User: The target is a LysR family transcriptional regulator from Pseudomonadota: MFELSQLRCFVAVAEELHFGRAAERLHMTQPPLSRQVRLLEHQVGTELLERNSRSVRLTAAGRSFLPDAARALPASIWRRCSSANEAHA
The starting antibody Fv is: VH: QVQLQQSGPEVVKPGASVKMSCKASGYDFTDYYMHWVRQKPGQGLDWIGYIDPDDGDTDYDEKFKGKATLTSDTSTSTAYMELSSLRSEDTAVYYCAREKVLKKIKFGLDYWGQGTLVTVSS VL: DIVMTQSPDSLAVSLGERVTMNCKSSQSLLDEDRGIIYLAWYQQKPGQSPKLLIYWASYRQSGVPDRFSGSGSGTDFTLTISSVQAEDVAVYYCQQYSSLSTFGGGTKLEIK

The predicted pose of the binder on its target:
């Protein structure tokens, strides 16, 4: 069973492609956010994100998992946004 | 289990308006955008617009601006589309379809209603 | 506006044949930052509502048989059915959802 906090952290990083911005969005510091994502990856059994010195990207497994993670999260937590939704801008 | 139950068929005269409904069940209505799609007899799919039930945000294909109006009622988990100034060429089946949308990522129309037939006949 | 062009308009194949149909967009559908391509494929069987088959160009929706696969990049996309079955008789639509949304004109699949 995946914890809601793990899914929140993963989805935020998948959208921001940056741990610092994801942490800011979730009102967390970066170390616990990174830990939640790592815990999720252990439960899934593979890495969902890859990173190099310049960027964070979704792995193929991360893109496959993301719809399930997003479906499990309430919109009131993640979609309460400004006057513009960037996904449909 | 997810259901999108659309209102029954409508027969109307040219110049009239029609308001159809799409009642959602089996999921949290505000977690998904609701889209509307037209299919004229024997023709393809024609995207109309969407509504975000969480805040009422809408957008439309240009050819439906001023023609279609999308609303929703979160207390009844129902999306609505009103079509105004109907003409015979508006005779079609109208579908609602939901889409999971995150802040920056979209997932496609993963569940569709059964369609509402609107017939505009003089 | 993004124009979506599907080809062929129709095709007829024997049971068990491999089928390929194409969709072309007038603009790239790729979100380069996330590696996501906003192209979907839908199946509409006679008398039924459309059903999502493929999202993000190549990802099969849950419950869709393995014989359906999608591929492509940027502007050129393909839906493949590896071994056509009788229940695959339908019209297939591609959809861009990068900027608002646009459907292609459809490809009708028949069994000869």
């Amino acid at each position: 069973m995946f914890e809601l906090s793990q899914l929140r952290c993963f989805v935020a990083v998948a959208e921001e492609l940056h741990f610092g911005r994801a942490a800011e969005r979730l009102h967390m510091t970066q170390p616990p956010l990174s830990r939640q994502v790592r815990l999720l990856e252990h439960q899934v059994g593979t890495e969902l994100l890859e990173r190099n010195s310049r960027s964070v990207r979704l792995t193929a497994a991360g893109r496959s998992f993301l719809p399930d993670a997003a479906r499990a999260l309430p919109a009131s937590i993640w979609r309460r946004c400004s006057s513009a939704n960037e996904a449909h801008a | 289990q997810v259901q999108l139950q659309q209102s029954g068929p409508e027969v109307v005269k040219p110049g009239a308006s029609v308001k159809m409904s799409c009642k959602a069940s089996g999921y949290d209505f505000t977690d998904y955008y609701m889209h509307w799609v037209r299919q004229k007899p024997g023709q393809g799919l024609d995207w109309i617009g969407y509504i975000d039930p969480d805040d009422g945000d809408t957008d439309y294909d240009e050819k439906f601006k001023g023609k279609a109006t999308l609303t929703s009622d979160t207390s009844t988990s129902t999306a609505y589309m009103e079509l105004s100034s109907l003409r015979s060429e508006d005779t079609a089946v109208y579908y609602c379809a939901r889409e999971k949308v995150l802040k920056k990522i979209k997932f496609g129309l993963d569940y569709w209603g059964q369609g509402t037939l609107v017939t505009v006949s003089s | 506006d993004i124009v979506m062009t599907q080809s062929p308009d129709s095709l007829a194949v024997s049971l068990g044949e491999r089928v390929t149909m194409n969709c072309k967009s007038s603009q790239s559908l790729l979100d380069e930052d996330r590696g996501i391509i906003y192209l979907a494929w839908y199946q509409q069987k006679p008398g039924q509502s459309p059903k999502l088959l493929i999202y993000w160009a190549s990802y099969r929706q849950s419950g869709v048989p393995d014989r359906f696969s999608g591929s492509g990049s940027g502007t050129d996309f393909t839906l493949t059915i590896s071994s056509v079955q009788a229940e695959d008789v339908a019209v297939y639509y591609c959809q861009q959802y990068s900027s608002l949304s646009t459907f292609g004109g459809g490809t009708k699949l028949e069994i000869k």
Where do they meet?

Expert: CDR-H3 lies against the target's helices, hydrogen-bonding to Glu15 through its backbone and covering Val11, Leu66, Pro67 and Ala70. VH also reaches Ala75, Arg79 and His88, while VL meets Leu17 and the stretch from Arg63 to Pro67.

Numbering is sequential along each chain, and residues without VH or VL belong to the target. All structures and outcomes here are computed predictions, not laboratory measurements.

User: What does VH Tyr50Leu + VH Glu99Tyr do?

Expert: Both original residues engage His88, the tyrosine by packing and the glutamate by a hydrogen bond. Predicted binding is essentially unchanged, so the starting sequence remains the working design. The leucine rests against Ala87, and the new tyrosine finds no steady partner. Either those His88 contacts matter little, or new CDR-H3 packing offsets their loss.

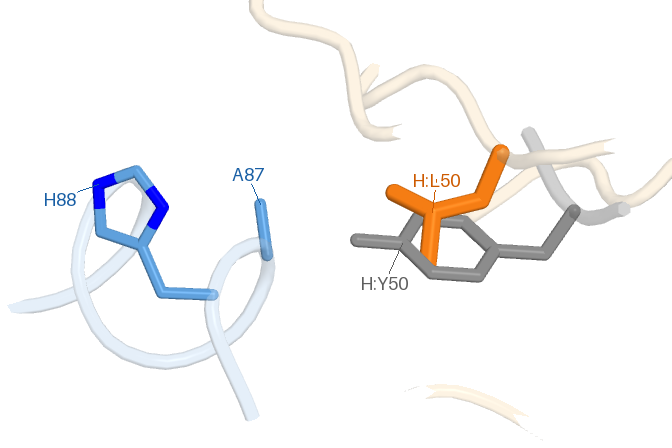
VH Tyr50Leu near Ala87 and His88, with the old side chain gray, the new one orange and target residues blue. In every panel, a dashed line is a polar contact in that particular model; some don't hold up in repeat predictions, and the text doesn't count them.

User: And VH Val101Met + VL Arg34Leu?

Expert: VH Val101 touches His88, while VL Arg34 bonds to the Glu15 backbone and lies against Leu17. The pair reduces predicted binding. The variant has no reliable placement on the target, so contacts cannot show which mutation is responsible.

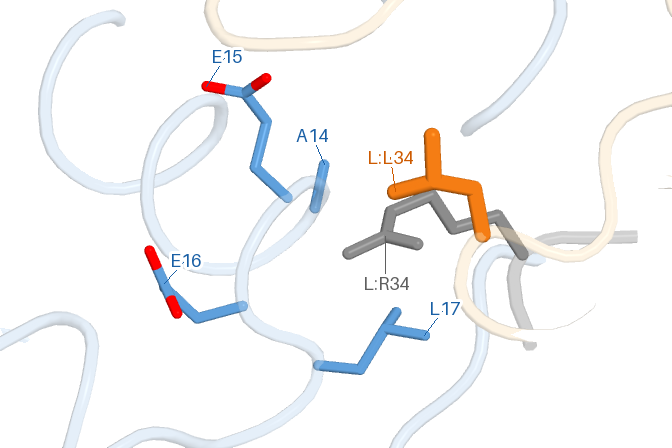
VL Arg34Leu overlaid on the working design's pose, near Glu15 and Leu17.

User: What about VH Tyr33Phe?

Expert: This CDR-H1 tyrosine sits against Arg79 and His88. Without its hydroxyl, predicted binding stays about the same, and the mutation is not kept. Phenylalanine retains only the His88 contact, suggesting that the hydroxyl contributes little.

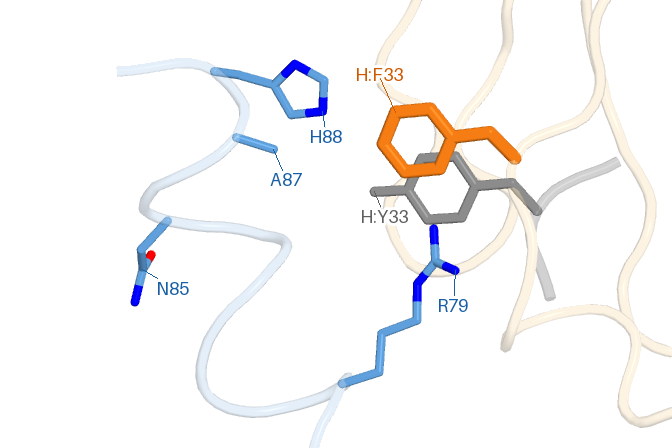
VH Tyr33Phe with Arg79 and His88.

User: How does VH Lys100Leu fare?

Expert: The CDR-H3 lysine touches Ala70 and hydrogen-bonds to the backbones of Ala70 and Leu73. Predicted binding is effectively unchanged, so lysine stays. Leucine loses those bonds but fits against Ala70 and Arg71, perhaps an even trade.

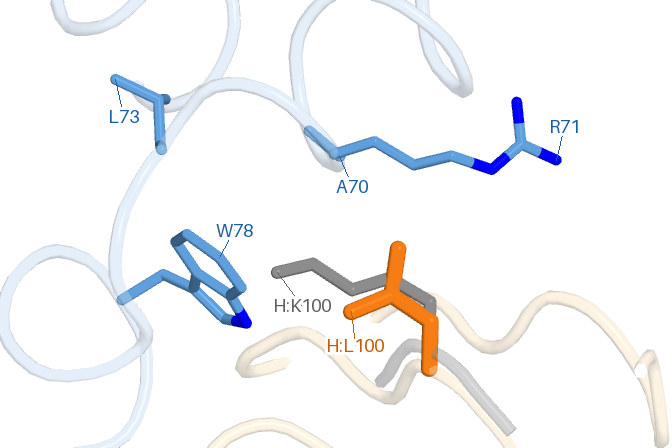
VH Lys100Leu with Ala70, Arg71 and Leu73.

User: What happens with VH Lys103Ser?

Expert: The backbone of this CDR-H3 lysine bonds to Glu15 and Ala87, while its side chain lies against Arg25, another positive charge. Serine leaves predicted binding about level and is not adopted. It preserves the backbone bonds and adds a hydrogen bond to Glu15. Relieving the charge repulsion is apparently not enough.

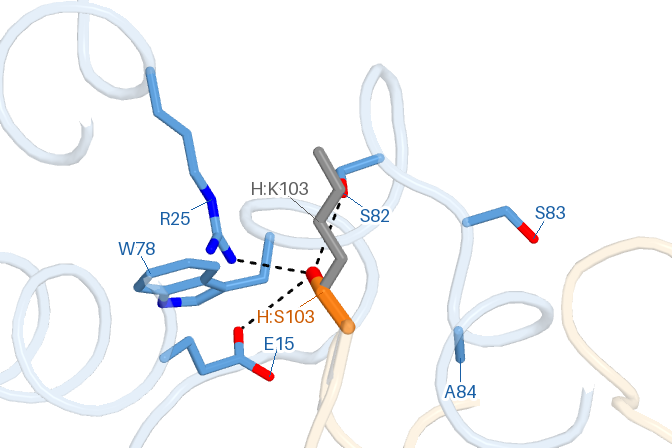
VH Lys103Ser with Glu15 and Arg25.

User: And VH Lys103Trp?

Expert: This replaces the same lysine beside Arg25. Predicted binding is improved, and the variant becomes the working design. Tryptophan keeps the backbone bond to Glu15 and spreads across Glu15, Glu16 and Arg25. Nearby, VH Ile105 and VL Arg34 gain contacts with Ala14, although VH Lys104 loses its salt bridge to Glu16. Since serine also removes the charge, the likely advantage is the broad ring covering these long target side chains.

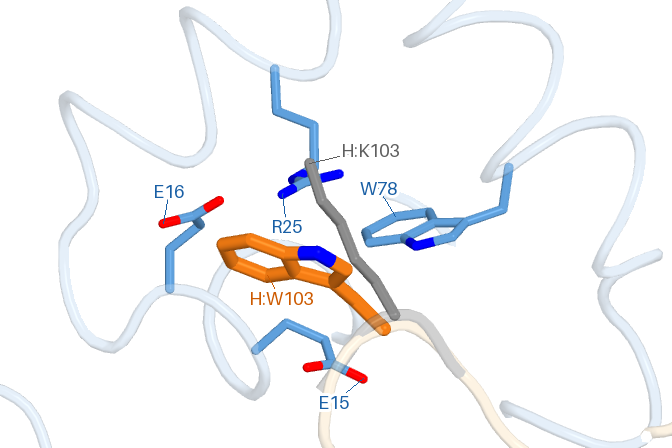
VH Lys103Trp with Glu15, Glu16 and Arg25.

User: What comes of VH Ile105Val + VL Arg34Lys?

Expert: The isoleucine nestles against Ala14, Glu15 and Leu66. The arginine bonds to the backbones of Ala14 and Glu15 and also meets Leu17, Leu58 and Arg63. Predicted binding is sharply reduced, and no dependable bound arrangement emerges. Both mutations preserve chemical class but shorten the side chain, so reach may matter, though their effects cannot be separated.

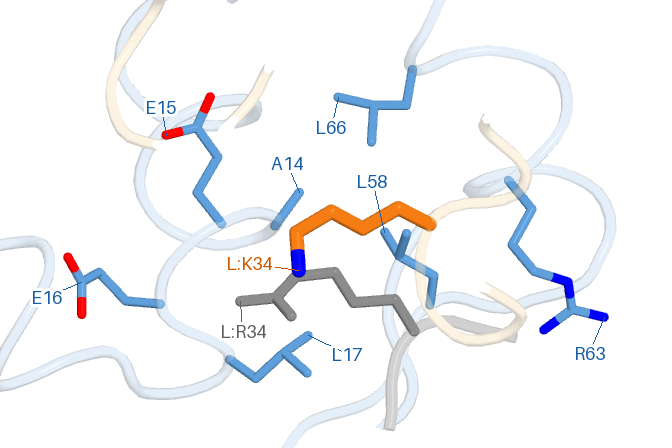
VL Arg34Lys with Ala14, Glu15, Leu17 and Leu58.

User: How about VH Lys104His?

Expert: At this point the lysine holds Glu15 only through its own backbone. With histidine, predicted binding is practically unchanged, and the working design stands. The ring adds packing and a hydrogen bond to Glu15, a reminder that extra contacts need not bring a net gain.

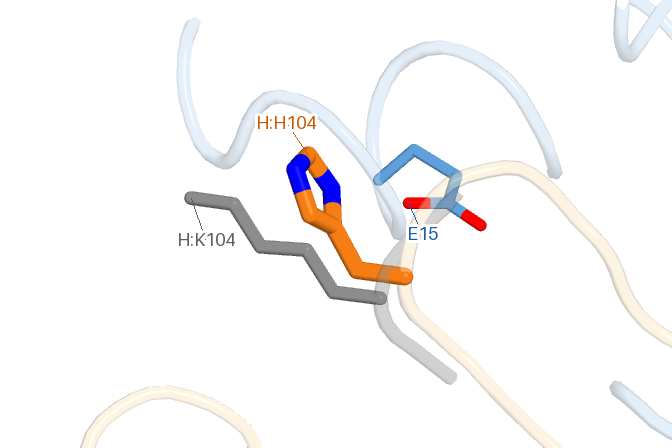
VH Lys104His with Glu15.

User: What does VH Asp31Ser + VL Tyr59His do?

Expert: The aspartate touches Pro74 and Ala75 and bonds to the Ala75 backbone; the tyrosine lies on Arg63 and Ser64. Predicted binding hardly moves, and neither mutation is kept. Serine preserves the hydrogen bond, while histidine only grazes the tyrosine's partners. The lost packing seems dispensable in this pose.

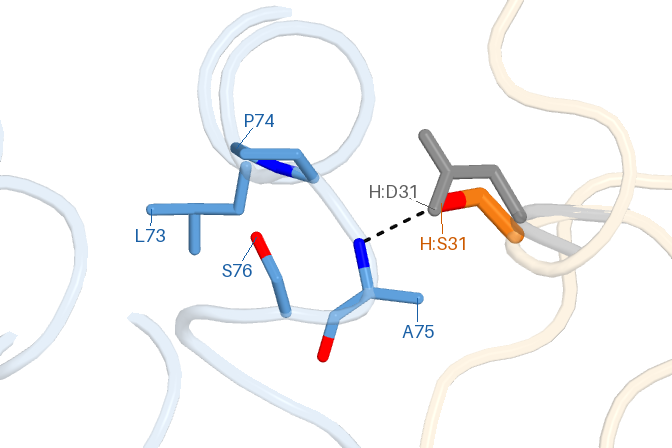
VH Asp31Ser with Pro74 and Ala75.

User: And VH Asp54Ser + VH Leu102Gly?

Expert: The CDR-H2 aspartate scarcely reaches Arg79, whereas the CDR-H3 leucine presses against Val11, Glu15 and Ala70. Together the mutations improve predicted binding, and both enter the working design. Serine hydrogen-bonds to Arg79, and glycine makes only glancing contacts. The pose shifts, bringing VH Tyr32 and VH Lys100 onto Ala75 and VH Phe107 onto Trp78, while VH Asp31 loses its bond to Ala75. Glycine's small size and flexibility may let the loop resettle, but the serine's bond could also explain the gain.

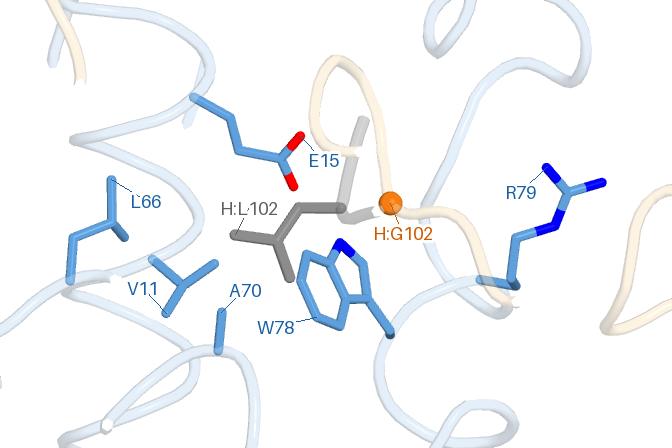
VH Leu102Gly with Val11, Glu15, Ala70 and Trp78.

User: What about VH Lys106Arg + VL Arg34Leu?

Expert: VH Lys106 now has no stable target contact. VL Arg34, in CDR-L1, bonds to the Ala14 and Glu15 backbones amid Leu17, Leu58 and Leu66. Predicted binding is improved, so both mutations are carried forward. VH Arg106 also lacks a steady partner, while VL Leu34 settles against Ala14 and Leu66. Elsewhere, VH Asp28 gains a salt bridge to Arg80, and VH Lys104 bonds to the Glu15 backbone.

Leucine plausibly suits this nonpolar patch, but it is never tested alone. Its earlier pairing with VH Val101Met reduces predicted binding, so the accompanying mutation or the surrounding sequence seems to matter.

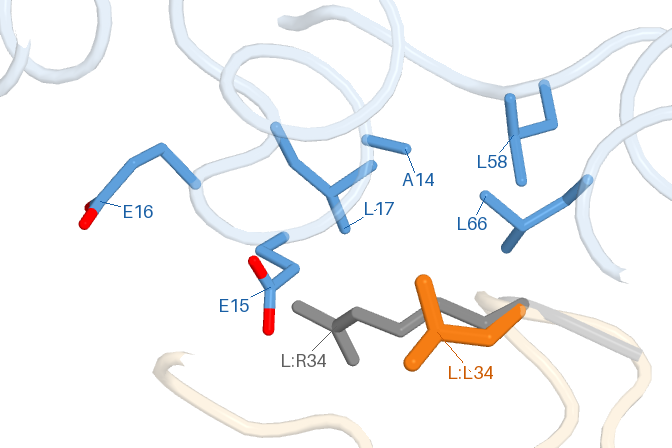
VL Arg34Leu with Ala14, Leu17, Leu58 and Leu66.

User: How does VH Thr30Ile + VL Leu34Gly fare?

Expert: The threonine bonds to Arg79 through its backbone, and the leucine covers Ala14 and Leu66. There is a large reduction in predicted binding. Isoleucine keeps the backbone bond, but glycine merely brushes Leu58 and Leu66. The pose moves, and VH Asp28 and VH Asp31 lose their salt bridges to Arg80. Uncovering the nonpolar patch is a likely cause, though the isoleucine may contribute.

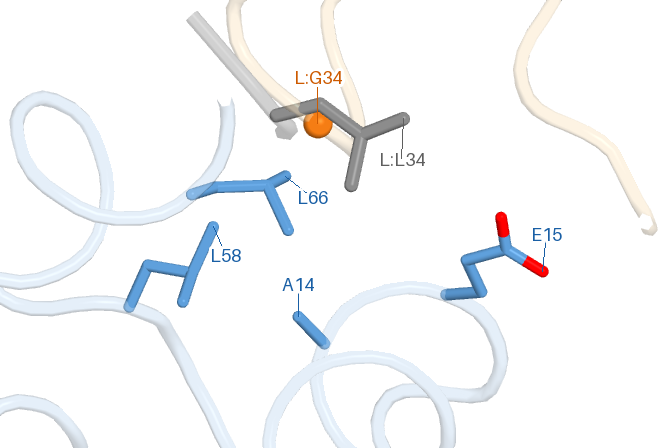
VL Leu34Gly with Ala14, Leu58 and Leu66.

User: What happens with VL Trp56Tyr?

Expert: This CDR-L2 tryptophan spans Pro67 and Arg71. The single mutation greatly reduces predicted binding, so tryptophan stays. Tyrosine reaches only Pro67, and both Arg80 salt bridges disappear, along with the backbone bond from VH Trp103 to Glu15. The larger ring probably braces the helix in a position that supports distant contacts.

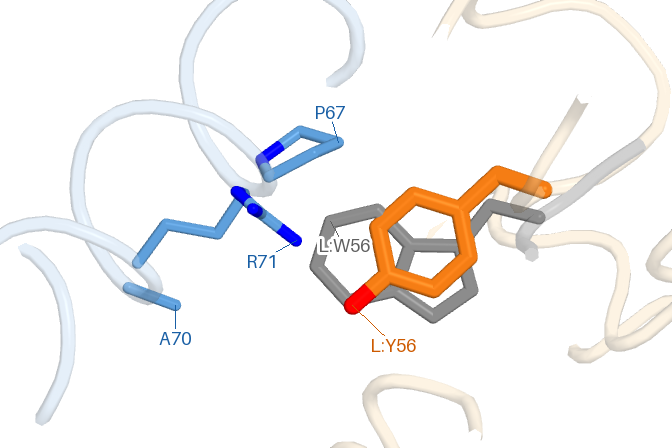
VL Trp56Tyr with Pro67, Ala70 and Arg71.

User: And VH Lys104Ser + VH Ile105Arg?

Expert: Both original residues touch Glu15 and bond to it through their backbones. The lysine also bonds to the Glu15 backbone, and the isoleucine contacts Leu66 and Trp78. Predicted binding is strongly reduced, with no trustworthy pose to inspect. A charged arginine may fit poorly among those hydrophobic residues, but losing the lysine could matter too.

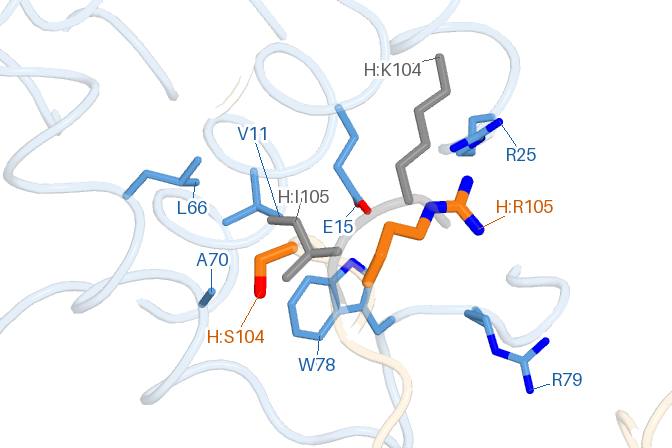
VH Lys104Ser + VH Ile105Arg overlaid on the working design's pose, near Glu15, Leu66 and Trp78.

User: What about VL Glu32Pro?

Expert: This CDR-L1 glutamate only skims Arg63. Predicted binding is about the same, and glutamate is retained. Proline makes equally faint contact, as expected at the interface's edge. VH Lys104 loses its bond to the Glu15 backbone at no evident cost.

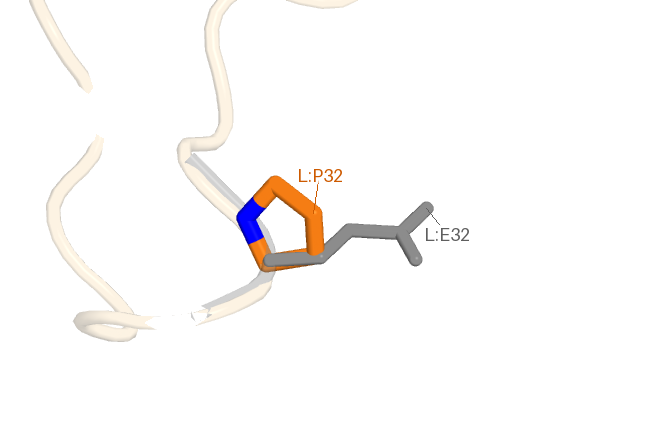
VL Glu32Pro, with no target residue close enough to be drawn.

User: What does VH Gly102Leu + VH Trp103Leu do?

Expert: The glycine has little contact. The tryptophan lies against Arg25 and Arg79, bonds to the Trp78 backbone and holds Glu15 through its own backbone. Predicted binding is reduced by a wide margin. VH Leu102 meets Ala70, Leu73 and Trp78, and VH Leu103 meets Glu15, Glu16, Arg25 and Trp78. Meanwhile, VH Lys100 and VH Ile105 lose Trp78, and VH Val101 loses Arg79. The leucines may displace more useful packing while giving up the tryptophan's ring, though neither can be blamed alone.

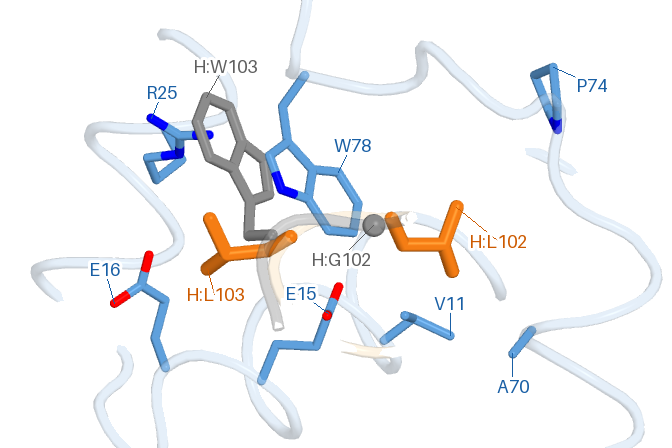
VH Gly102Leu + VH Trp103Leu with Glu15, Arg25, Ala70 and Trp78.

User: Which design comes out best overall?

Expert: It carries VH Asp54Ser + VH Leu102Gly + VH Lys103Trp + VH Lys106Arg + VL Arg34Leu. Predicted binding is greatly improved over the start, and the interface is modelled with confidence, although neither VH Ser54 nor VH Arg106 has a steady target contact in it.

Its sequence is: VH: QVQLQQSGPEVVKPGASVKMSCKASGYDFTDYYMHWVRQKPGQGLDWIGYIDPSDGDTDYDEKFKGKATLTSDTSTSTAYMELSSLRSEDTAVYYCAREKVGWKIRFGLDYWGQGTLVTVSS VL: DIVMTQSPDSLAVSLGERVTMNCKSSQSLLDEDLGIIYLAWYQQKPGQSPKLLIYWASYRQSGVPDRFSGSGSGTDFTLTISSVQAEDVAVYYCQQYSSLSTFGGGTKLEIK

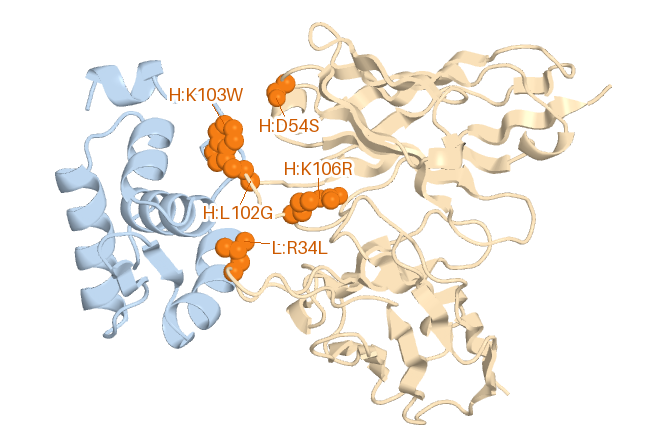
The whole final complex, with the target pale blue, the binder pale orange and side chains that differ from the start as orange spheres.

User: What does this target want from a binder?

Expert: The predictions favor a CDR-H3 whose backbone at VH 103 to 105 grips Glu15, with a broad aromatic at VH 103 against Arg25 and Arg79, and probably glycine at VH 102. They favor hydrophobic cover for the helices and Trp78: VH Ile105 and VL Leu34 around Leu66, VH Phe107 on Ala70, Arg71 and Trp78, and VL Trp56 across Pro67 and Arg71. In the best model, acidic side chains meet the target's basic loop, with VH Asp52 at Arg79, and VH Asp28 and VH Asp31 at Arg80.

The two tryptophans have the clearest support, because single mutations isolate them, and even tyrosine is disfavored at VL 56. Paired mutations argue more tentatively against valine or arginine at VH 105, glycine or lysine at VL 34, methionine at VH 101, and leucines at both VH 102 and VH 103.